Antibody Fv edits against a POTRA domain-containing protein

The target is a POTRA domain-containing protein from Acidihalobacter yilgarnensis, possibly just one domain of it.

Target sequence: MDRSHEKIKKIEINDKKHKIYSNSKIGIKIPIKKIIIVGNKIIPSGVLRSVVDPAEGRLLSLRELESLAGKITDLYRDRGYFLSRAYVPAQTINNGIVEIDVVEVVYGGGFYQKQF

Starting Fv, with heavy (HC) and light (LC) chains each numbered sequentially: VH: QVQLVQSGAEVKKPGASVKVSCKASGYDSIGALVSWVRQAPGQGIEWMGWILFINDFTNYAQKVQGRVTMTTDRSTSTAYMDLRSLRSDDTAVYYCARSYILEDPSGNELVGPEVWGQGTTVTVSS VL: DVVMTQSPLSLPVTLGQPASISCRSSQSLVGIDGNNYLNWFQQRPGQSPRRLIYKASNRDSGVPDRFSGSGSGTDFTLKISRVEAEDVGFYYCMQNLGFTRTFGGGTKVEIK

Here is the predicted structure of the unmutated complex.
Amino acid sequence: MDRSHEKIKKIEINDKKHKIYSNSKIGIKIPIKKIIIVGNKIIPSGVLRSVVDPAEGRLLSLRELESLAGKITDLYRDRGYFLSRAYVPAQTINNGIVEIDVVEVVYGGGFYQKQF
Amino acid sequence: QVQLVQSGAEVKKPGASVKVSCKASGYDSIGALVSWVRQAPGQGIEWMGWILFINDFTNYAQKVQGRVTMTTDRSTSTAYMDLRSLRSDDTAVYYCARSYILEDPSGNELVGPEVWGQGTTVTVSS
Amino acid sequence: DVVMTQSPLSLPVTLGQPASISCRSSQSLVGIDGNNYLNWFQQRPGQSPRRLIYKASNRDSGVPDRFSGSGSGTDFTLKISRVEAEDVGFYYCMQNLGFTRTFGGGTKVEIK
Repeated sequence: MDRSHEKIKKIEINDKKHKIYSNSKIGIKIPIKKIIIVGNKIIPSGVLRSVVDPAEGRLLSLRELESLAGKITDLYRDRGYFLSRAYVPAQTINNGIVEIDVVEVVYGGGFYQKQF
Repeated sequence: QVQLVQSGAEVKKPGASVKVSCKASGYDSIGALVSWVRQAPGQGIEWMGWILFINDFTNYAQKVQGRVTMTTDRSTSTAYMDLRSLRSDDTAVYYCARSYILEDPSGNELVGPEVWGQGTTVTVSS
Repeated sequence: DVVMTQSPLSLPVTLGQPASISCRSSQSLVGIDGNNYLNWFQQRPGQSPRRLIYKASNRDSGVPDRFSGSGSGTDFTLKISRVEAEDVGFYYCMQNLGFTRTFGGGTKVEIK
């Protein structure tokens, strides 16, 4: 990758009247009650839950959430789904509920890649 | 320097409520976690809960769940703990403590000094 | 819930001698980052608690180097290499792995 992306990943924490963002110098750990995994069909949710369940009920940074998504991506890679991945989308976190999205890319029997 | 000043001692009857305040001086509380603990006479420290100052996210100890409410007032840099339906075994010194929940870009936890209030004695007697 | 068990409950020591306090948790205190979420607090007579050690082995700012923490997983130790008169009081371990915080029962350190 030859371009410097200023990847300011926005995790918005609802303040009473403000939005708070992680920045490149000081990250904030946020309470995570529940991690919701969206977009998986090939790998059953029960398998993916084993990655995230130990992290629920903890104070986690964006970096730690991205690491969990990376472990889900590794599960896809270990099963031969090398183009599939999980990531933490830009979102507002309310009441400790965070989403991790899965994009599955497969070949065979009339399957199509997801359009971007 | 940050100082935490708690409200004064309280004497209550069973069934009443008490609201203890914890006022910070000297800084903006972004990233602050305010914890509440209590210590009954001659006993150890019991955690009651915490509140995030920035967004009022709370977590309460099971033993007091349903009887406790923690709140903040950011305009006065004050946290509150309200304990209802008091019983004689709620007699204790109540402490607030403030810590930070921050990390550096490499993921190392930035642990600022933990600061404690002076304590508030609550006595529940018939 | 995580149960924290301290021993001994009372620890009489001679000035200048070492002291050792044990803390055991009912569950591993290792976070997803590999750190041990175990803290040690001191409470001198008539005072508020003061954190000495965080993440099992890191001394808080201003804590004398005679205090050290060690251990991992479920078994942890606080050591005072040479007890001074000002070290009299109660010592508590506390876990903060998840949302809840759980204190041990405390250890009273007193001079013989």

Every gain, loss or tie described here is a computational estimate, and the structures are likewise computed rather than measured.

The first mutant is LC G31->R + D33->H, in CDR-L1. The glycine only grazes target R58, and the aspartate sits near the like-charged target E64. By the model, this mutant is far less likely to bind, so the starting design remains the parent sequence. No reliable pose emerges, which leaves no new contacts to inspect. The loop may need glycine's small size or flexibility, or the aspartate may be useful despite its acidic neighbor, but the two effects cannot be separated.

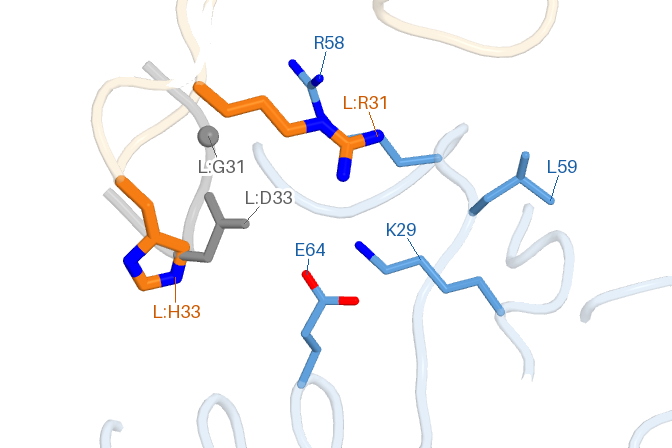
LC G31->R + D33->H, with old side chains in gray, new ones in orange, and target K29, R58, L59 and E64 in blue. Throughout, dashed lines are the polar contacts of just the one model drawn; the description keeps to bonds found in a majority of the models.

LC T100->D + R101->W changes two CDR-L3 residues that have no consistent contact with the target. The pair is predicted to be helpful, and both edits enter the parent sequence. Neither new residue settles against the target. Elsewhere, HC D56 loses its packing and salt bridge with target K16, and HC E103 stops resting on target S61. These losses do not explain the gain. An effect on loop shape or charge is plausible, though neither edit can be credited alone.

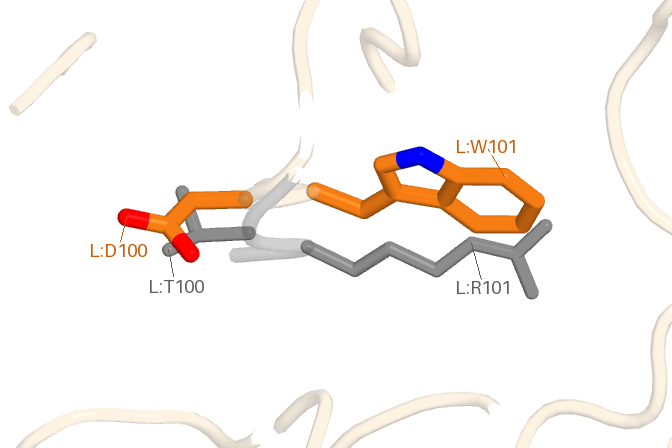
LC T100->D + R101->W, with no target residue near enough to draw.

In CDR-H3, HC L110->W enlarges a leucine that lies against target K29 and L59. The edit is predicted to be harmful and is dropped. Tryptophan touches the same residues, while LC F99 gains contact with target L59 and HC E103 loses its hydrogen bond to target S61. The larger ring finds no new partner and may nudge the rest of the loop out of place.

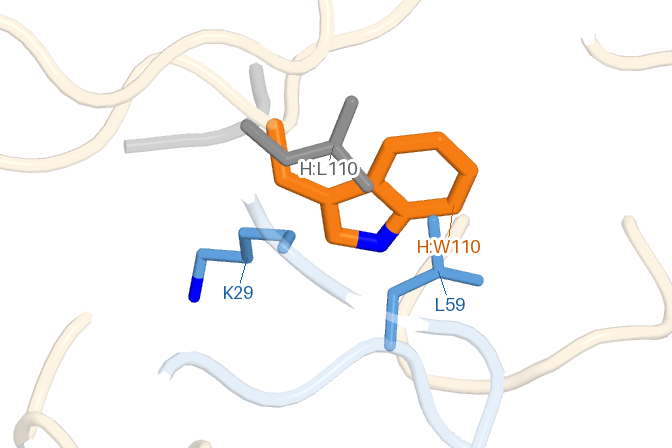
HC L110->W beside target K29 and L59.

HC L102->H puts a polar ring in place of a CDR-H3 leucine that leans on target I28. The model finds this mutant about as likely to bind as the parent sequence, which keeps leucine. Histidine still meets target I28, and a salt bridge appears between LC D33 and target K29. The contact apparently does not require a purely aliphatic side chain.

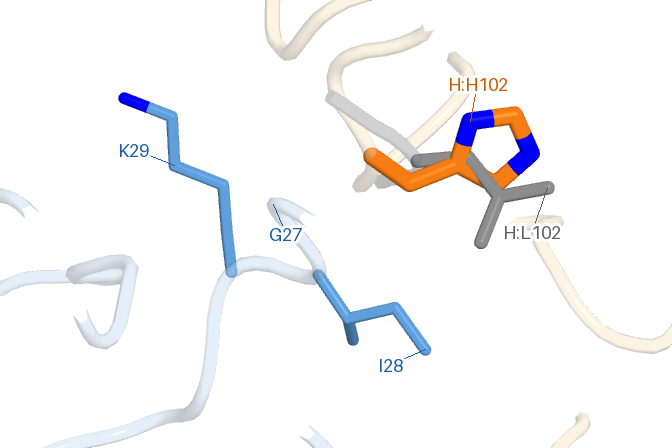
HC L102->H with target G27, I28 and K29.

LC G31->E gives an acidic side chain to the CDR-L1 position that brushes target R58. Binding becomes less likely, by the model, and glycine stays. The glutamate forms a salt bridge with target R58 but also lands near target E64. LC I32 loses contact with target L68, while LC F99 picks up target L59. Charge repulsion, or the loss of glycine's compactness and backbone freedom, probably outweighs the new ion pair.

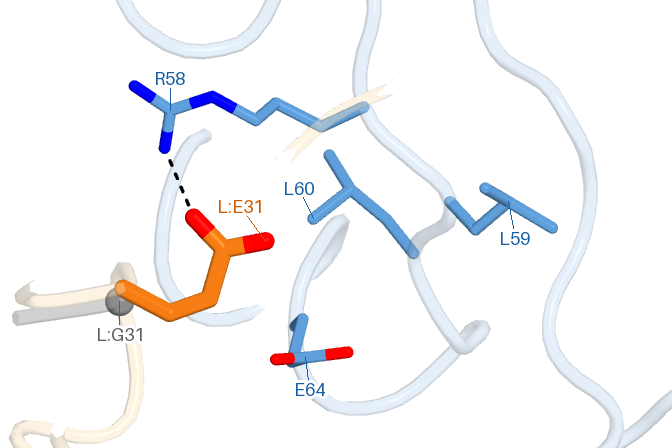
LC G31->E with target R58, L59, L60 and E64.

LC L97->Y replaces a CDR-L3 leucine resting against target R58. This is predicted to be harmless but no improvement, so it is not carried forward. Tyrosine keeps the packing and adds a hydrogen bond to target R58 that involves the backbone, while LC I32 loses touch with target A55. The gain and loss may cancel, and either side chain seems able to cover the arginine.

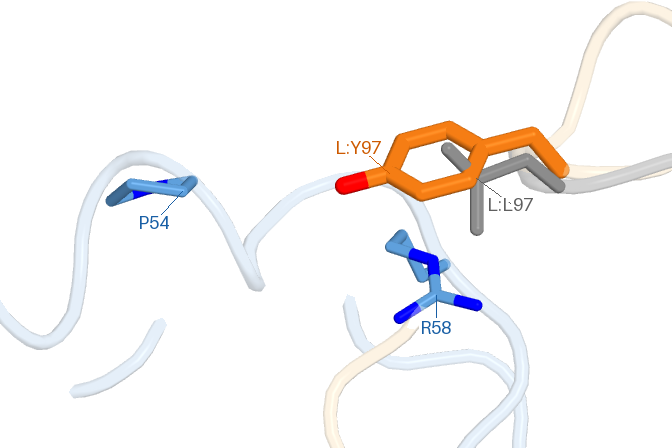
LC L97->Y near target P54 and R58.

HC Y100->S removes an aromatic ring from a CDR-H3 position with no lasting target contact. The mutant is more likely to bind, by the model, and becomes the parent sequence. Serine makes no lasting contact either, and HC R74 in the framework loses a hydrogen bond to target H18. The contacts offer no explanation, though a smaller residue might let the adjoining stretch, HC I101 to E103, sit more comfortably on the target.

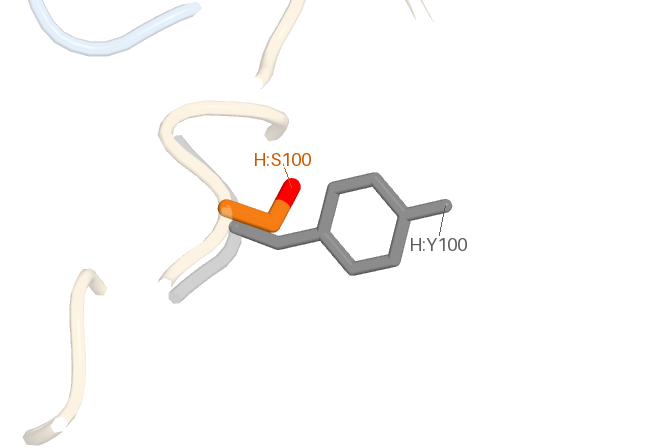
HC Y100->S, with no target residue within drawing range.

HC L33->V + LC F99->W alters both chains. The CDR-H1 leucine only skims target L59. The CDR-L3 phenylalanine nestles among target P31, I32, K33, G57 and R58, and its backbone hydrogen-bonds to that of G57. Together the edits are predicted to be very harmful, and neither is kept. Valine has no steady target contact, whereas tryptophan retains the phenylalanine's interactions and adds a hydrogen bond to the backbone of target R58. HC F57 comes away from target K33, and LC Y37 loses its hydrogen bond to target K29. The larger ring may displace its neighbors, or the shorter valine may leave a gap; this mutant cannot distinguish the two.

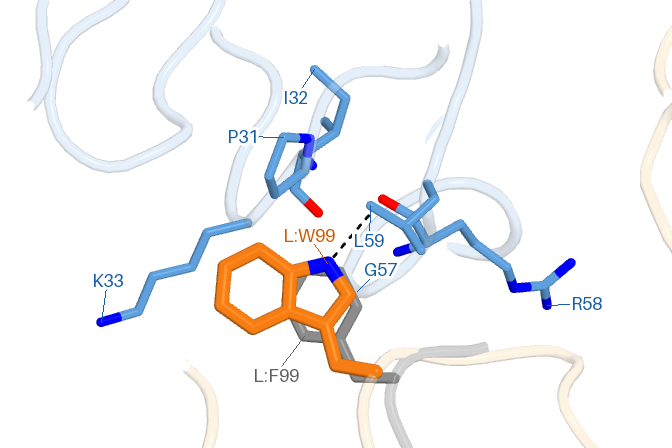
LC F99->W among target P31, I32, K33, G57, R58 and L59.

HC I101->N makes a CDR-H3 position polar. The isoleucine packs against target I28 and K29 and shares a main-chain hydrogen bond with K29. The model rates this mutant less likely to bind, so isoleucine remains. Asparagine preserves that bond and adds another to the backbone of target K29, but the packing disappears, and LC F99 loses contact with target I32. Nonpolar contact seems to be worth more here than an extra hydrogen bond, for which an amide must first shed water.

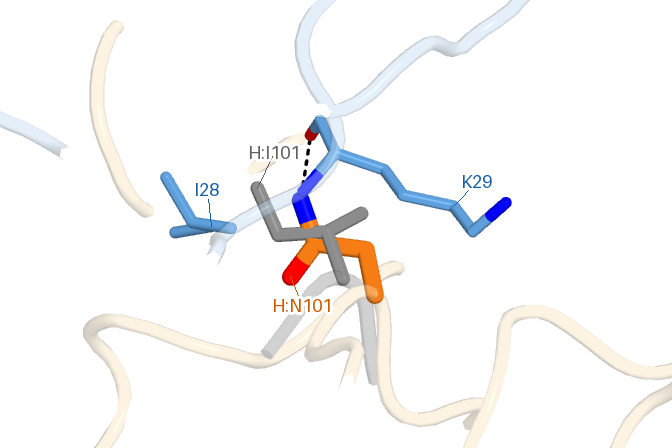
HC I101->N with target I28 and K29.

In CDR-H2, HC I54->L moves the branch point of a side chain touching target I20. The predicted effect is neutral, and the parent sequence is unchanged. Leucine reaches target I13 as well as I20. At target K29, a salt bridge from LC D33 appears while packing from HC I101 is lost. Either hydrophobic isomer appears to suit this patch.

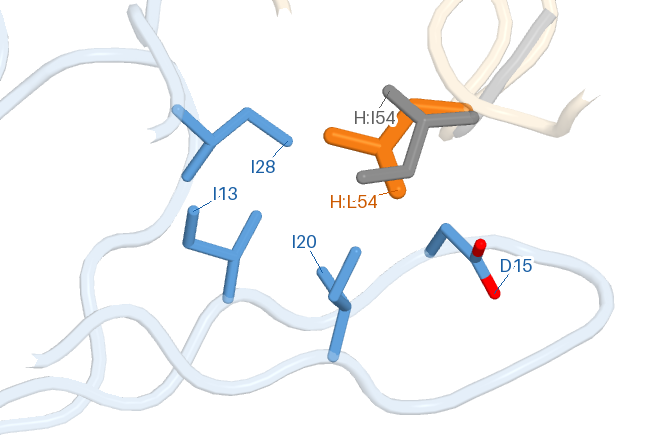
HC I54->L with target I13, D15, I20 and I28.

HC F57->L, also in CDR-H2, replaces a ring that spans target P31 and K33. The edit is predicted to be harmful and is left out. Leucine holds only target P31. Also lost are the salt bridge from HC R74 to target D15, and both HC I101's packing and LC Y37's hydrogen bond at target K29. LC I32 gains a backbone hydrogen bond to target K71, and LC F99 meets target L59. The spread of changes suggests that the ring's reach helps set how the whole Fv sits.

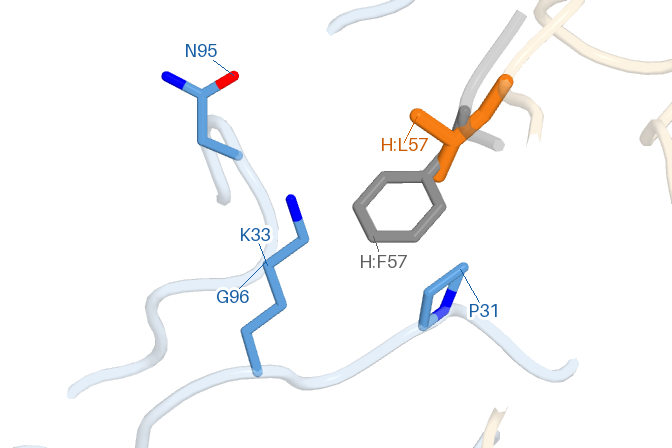
HC F57->L with target P31, K33, N95 and G96.

HC G112->K adds a long, positive side chain at a CDR-H3 glycine that has no stable target contact. By the model, the mutant is more likely to bind, and lysine joins the parent sequence. The lysine has no stable contact either, but the loop changes partners. HC E103 trades its salt bridge with target R63 for packing and a salt bridge with target K29, and HC L110 moves from target K29 and L59 to I26. The benefit is probably indirect, through a different loop arrangement.

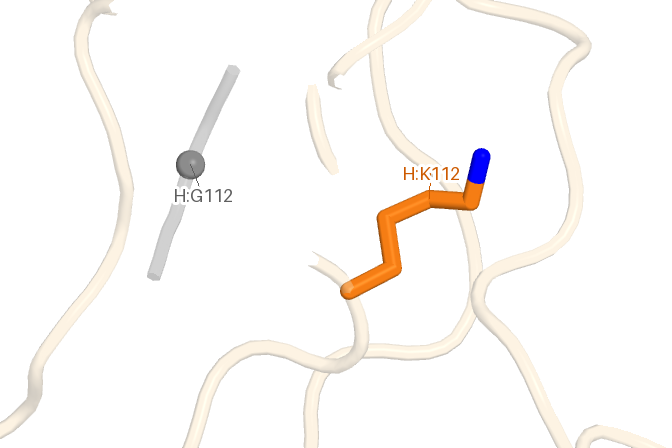
HC G112->K, with the old binder laid onto the new pose and no target residue close enough to show.

HC P105->D swaps a CDR-H3 proline lying against target K25 and R63 for an acid. Predicted binding stays about level, and proline is retained. Aspartate only just reaches target R63 and forms no salt bridge. General attraction to the basic surroundings may offset the lost packing, or this position may simply contribute little.

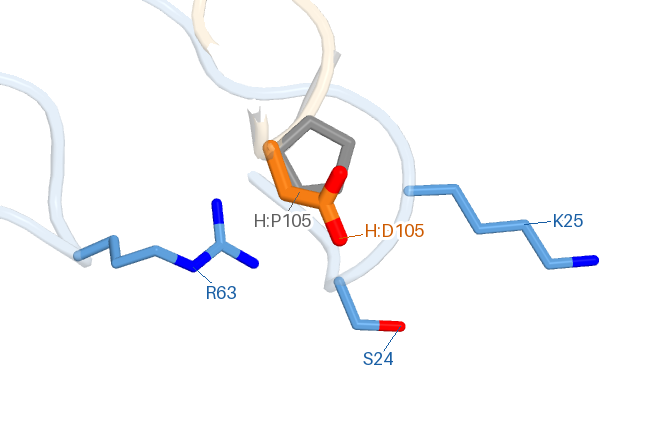
HC P105->D near target S24, K25 and R63.

HC L102->F places a nonpolar ring where the CDR-H3 leucine contacts target I28. It is predicted to be harmless without helping, and is not adopted. Phenylalanine rests on target I28 just as leucine and histidine do, which suggests that the contact tolerates varied shapes and polarity.

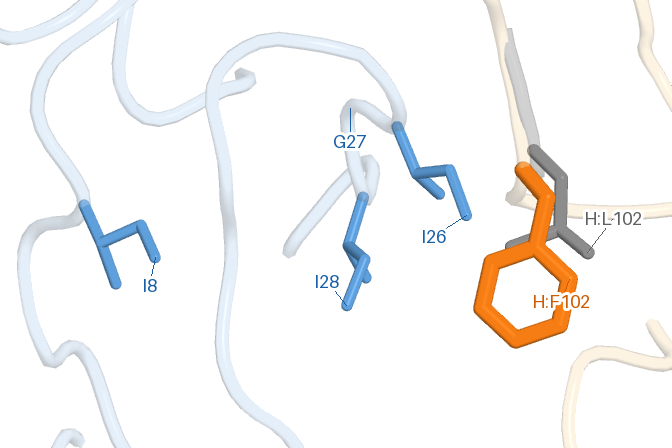
HC L102->F with target I8, I26, G27 and I28.

The best design overall carries LC T100->D + LC R101->W + HC Y100->S + HC G112->K. By the model, it is far more likely to bind than the starting Fv, and its interface is predicted with confidence.

Final sequence: VH: QVQLVQSGAEVKKPGASVKVSCKASGYDSIGALVSWVRQAPGQGIEWMGWILFINDFTNYAQKVQGRVTMTTDRSTSTAYMDLRSLRSDDTAVYYCARSSILEDPSGNELVKPEVWGQGTTVTVSS VL: DVVMTQSPLSLPVTLGQPASISCRSSQSLVGIDGNNYLNWFQQRPGQSPRRLIYKASNRDSGVPDRFSGSGSGTDFTLKISRVEAEDVGFYYCMQNLGFDWTFGGGTKVEIK

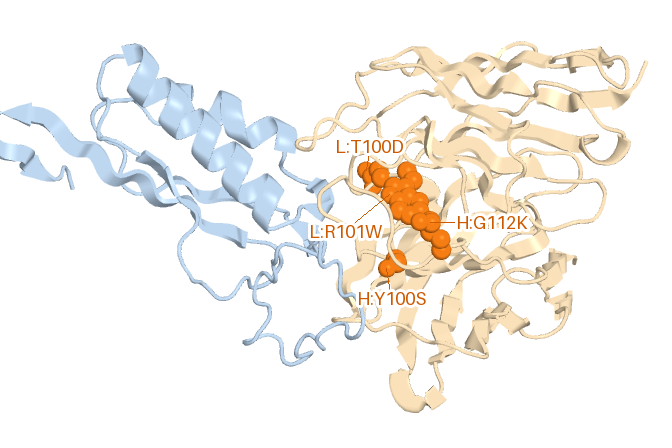
The whole final complex, with the target in pale blue, the binder in pale orange, and side chains that differ from the start as orange spheres.

Against this target, the predictions favor backbone pairing supported by nonpolar packing. HC I101 and E103 pair with the main chain of target K29 and G27, respectively, and LC F99 pairs with that of target G57. The favored side chains are a hydrophobe at HC 101 against target I28 and K29, and an aromatic ring at HC 57 across target P31 and K33. Phenylalanine is the safer choice at LC 99, although tryptophan is tested only alongside another edit. In the best model, target K29 also engages the acidic HC E103 and LC D33 and hydrogen-bonds with LC Y37, while LC I32 covers target A55, E64 and L68.

HC 54, HC 102, HC 105 and LC 97 tolerate the replacements tried. The predicted gains all come from CDR3 positions without steady target contact: serine at HC 100, lysine at HC 112, and the LC D100 and W101 pair. The predictions argue against a charged replacement for LC G31, tryptophan at HC 110, leucine at HC 57, and trading the packing at HC 101 for an extra hydrogen bond.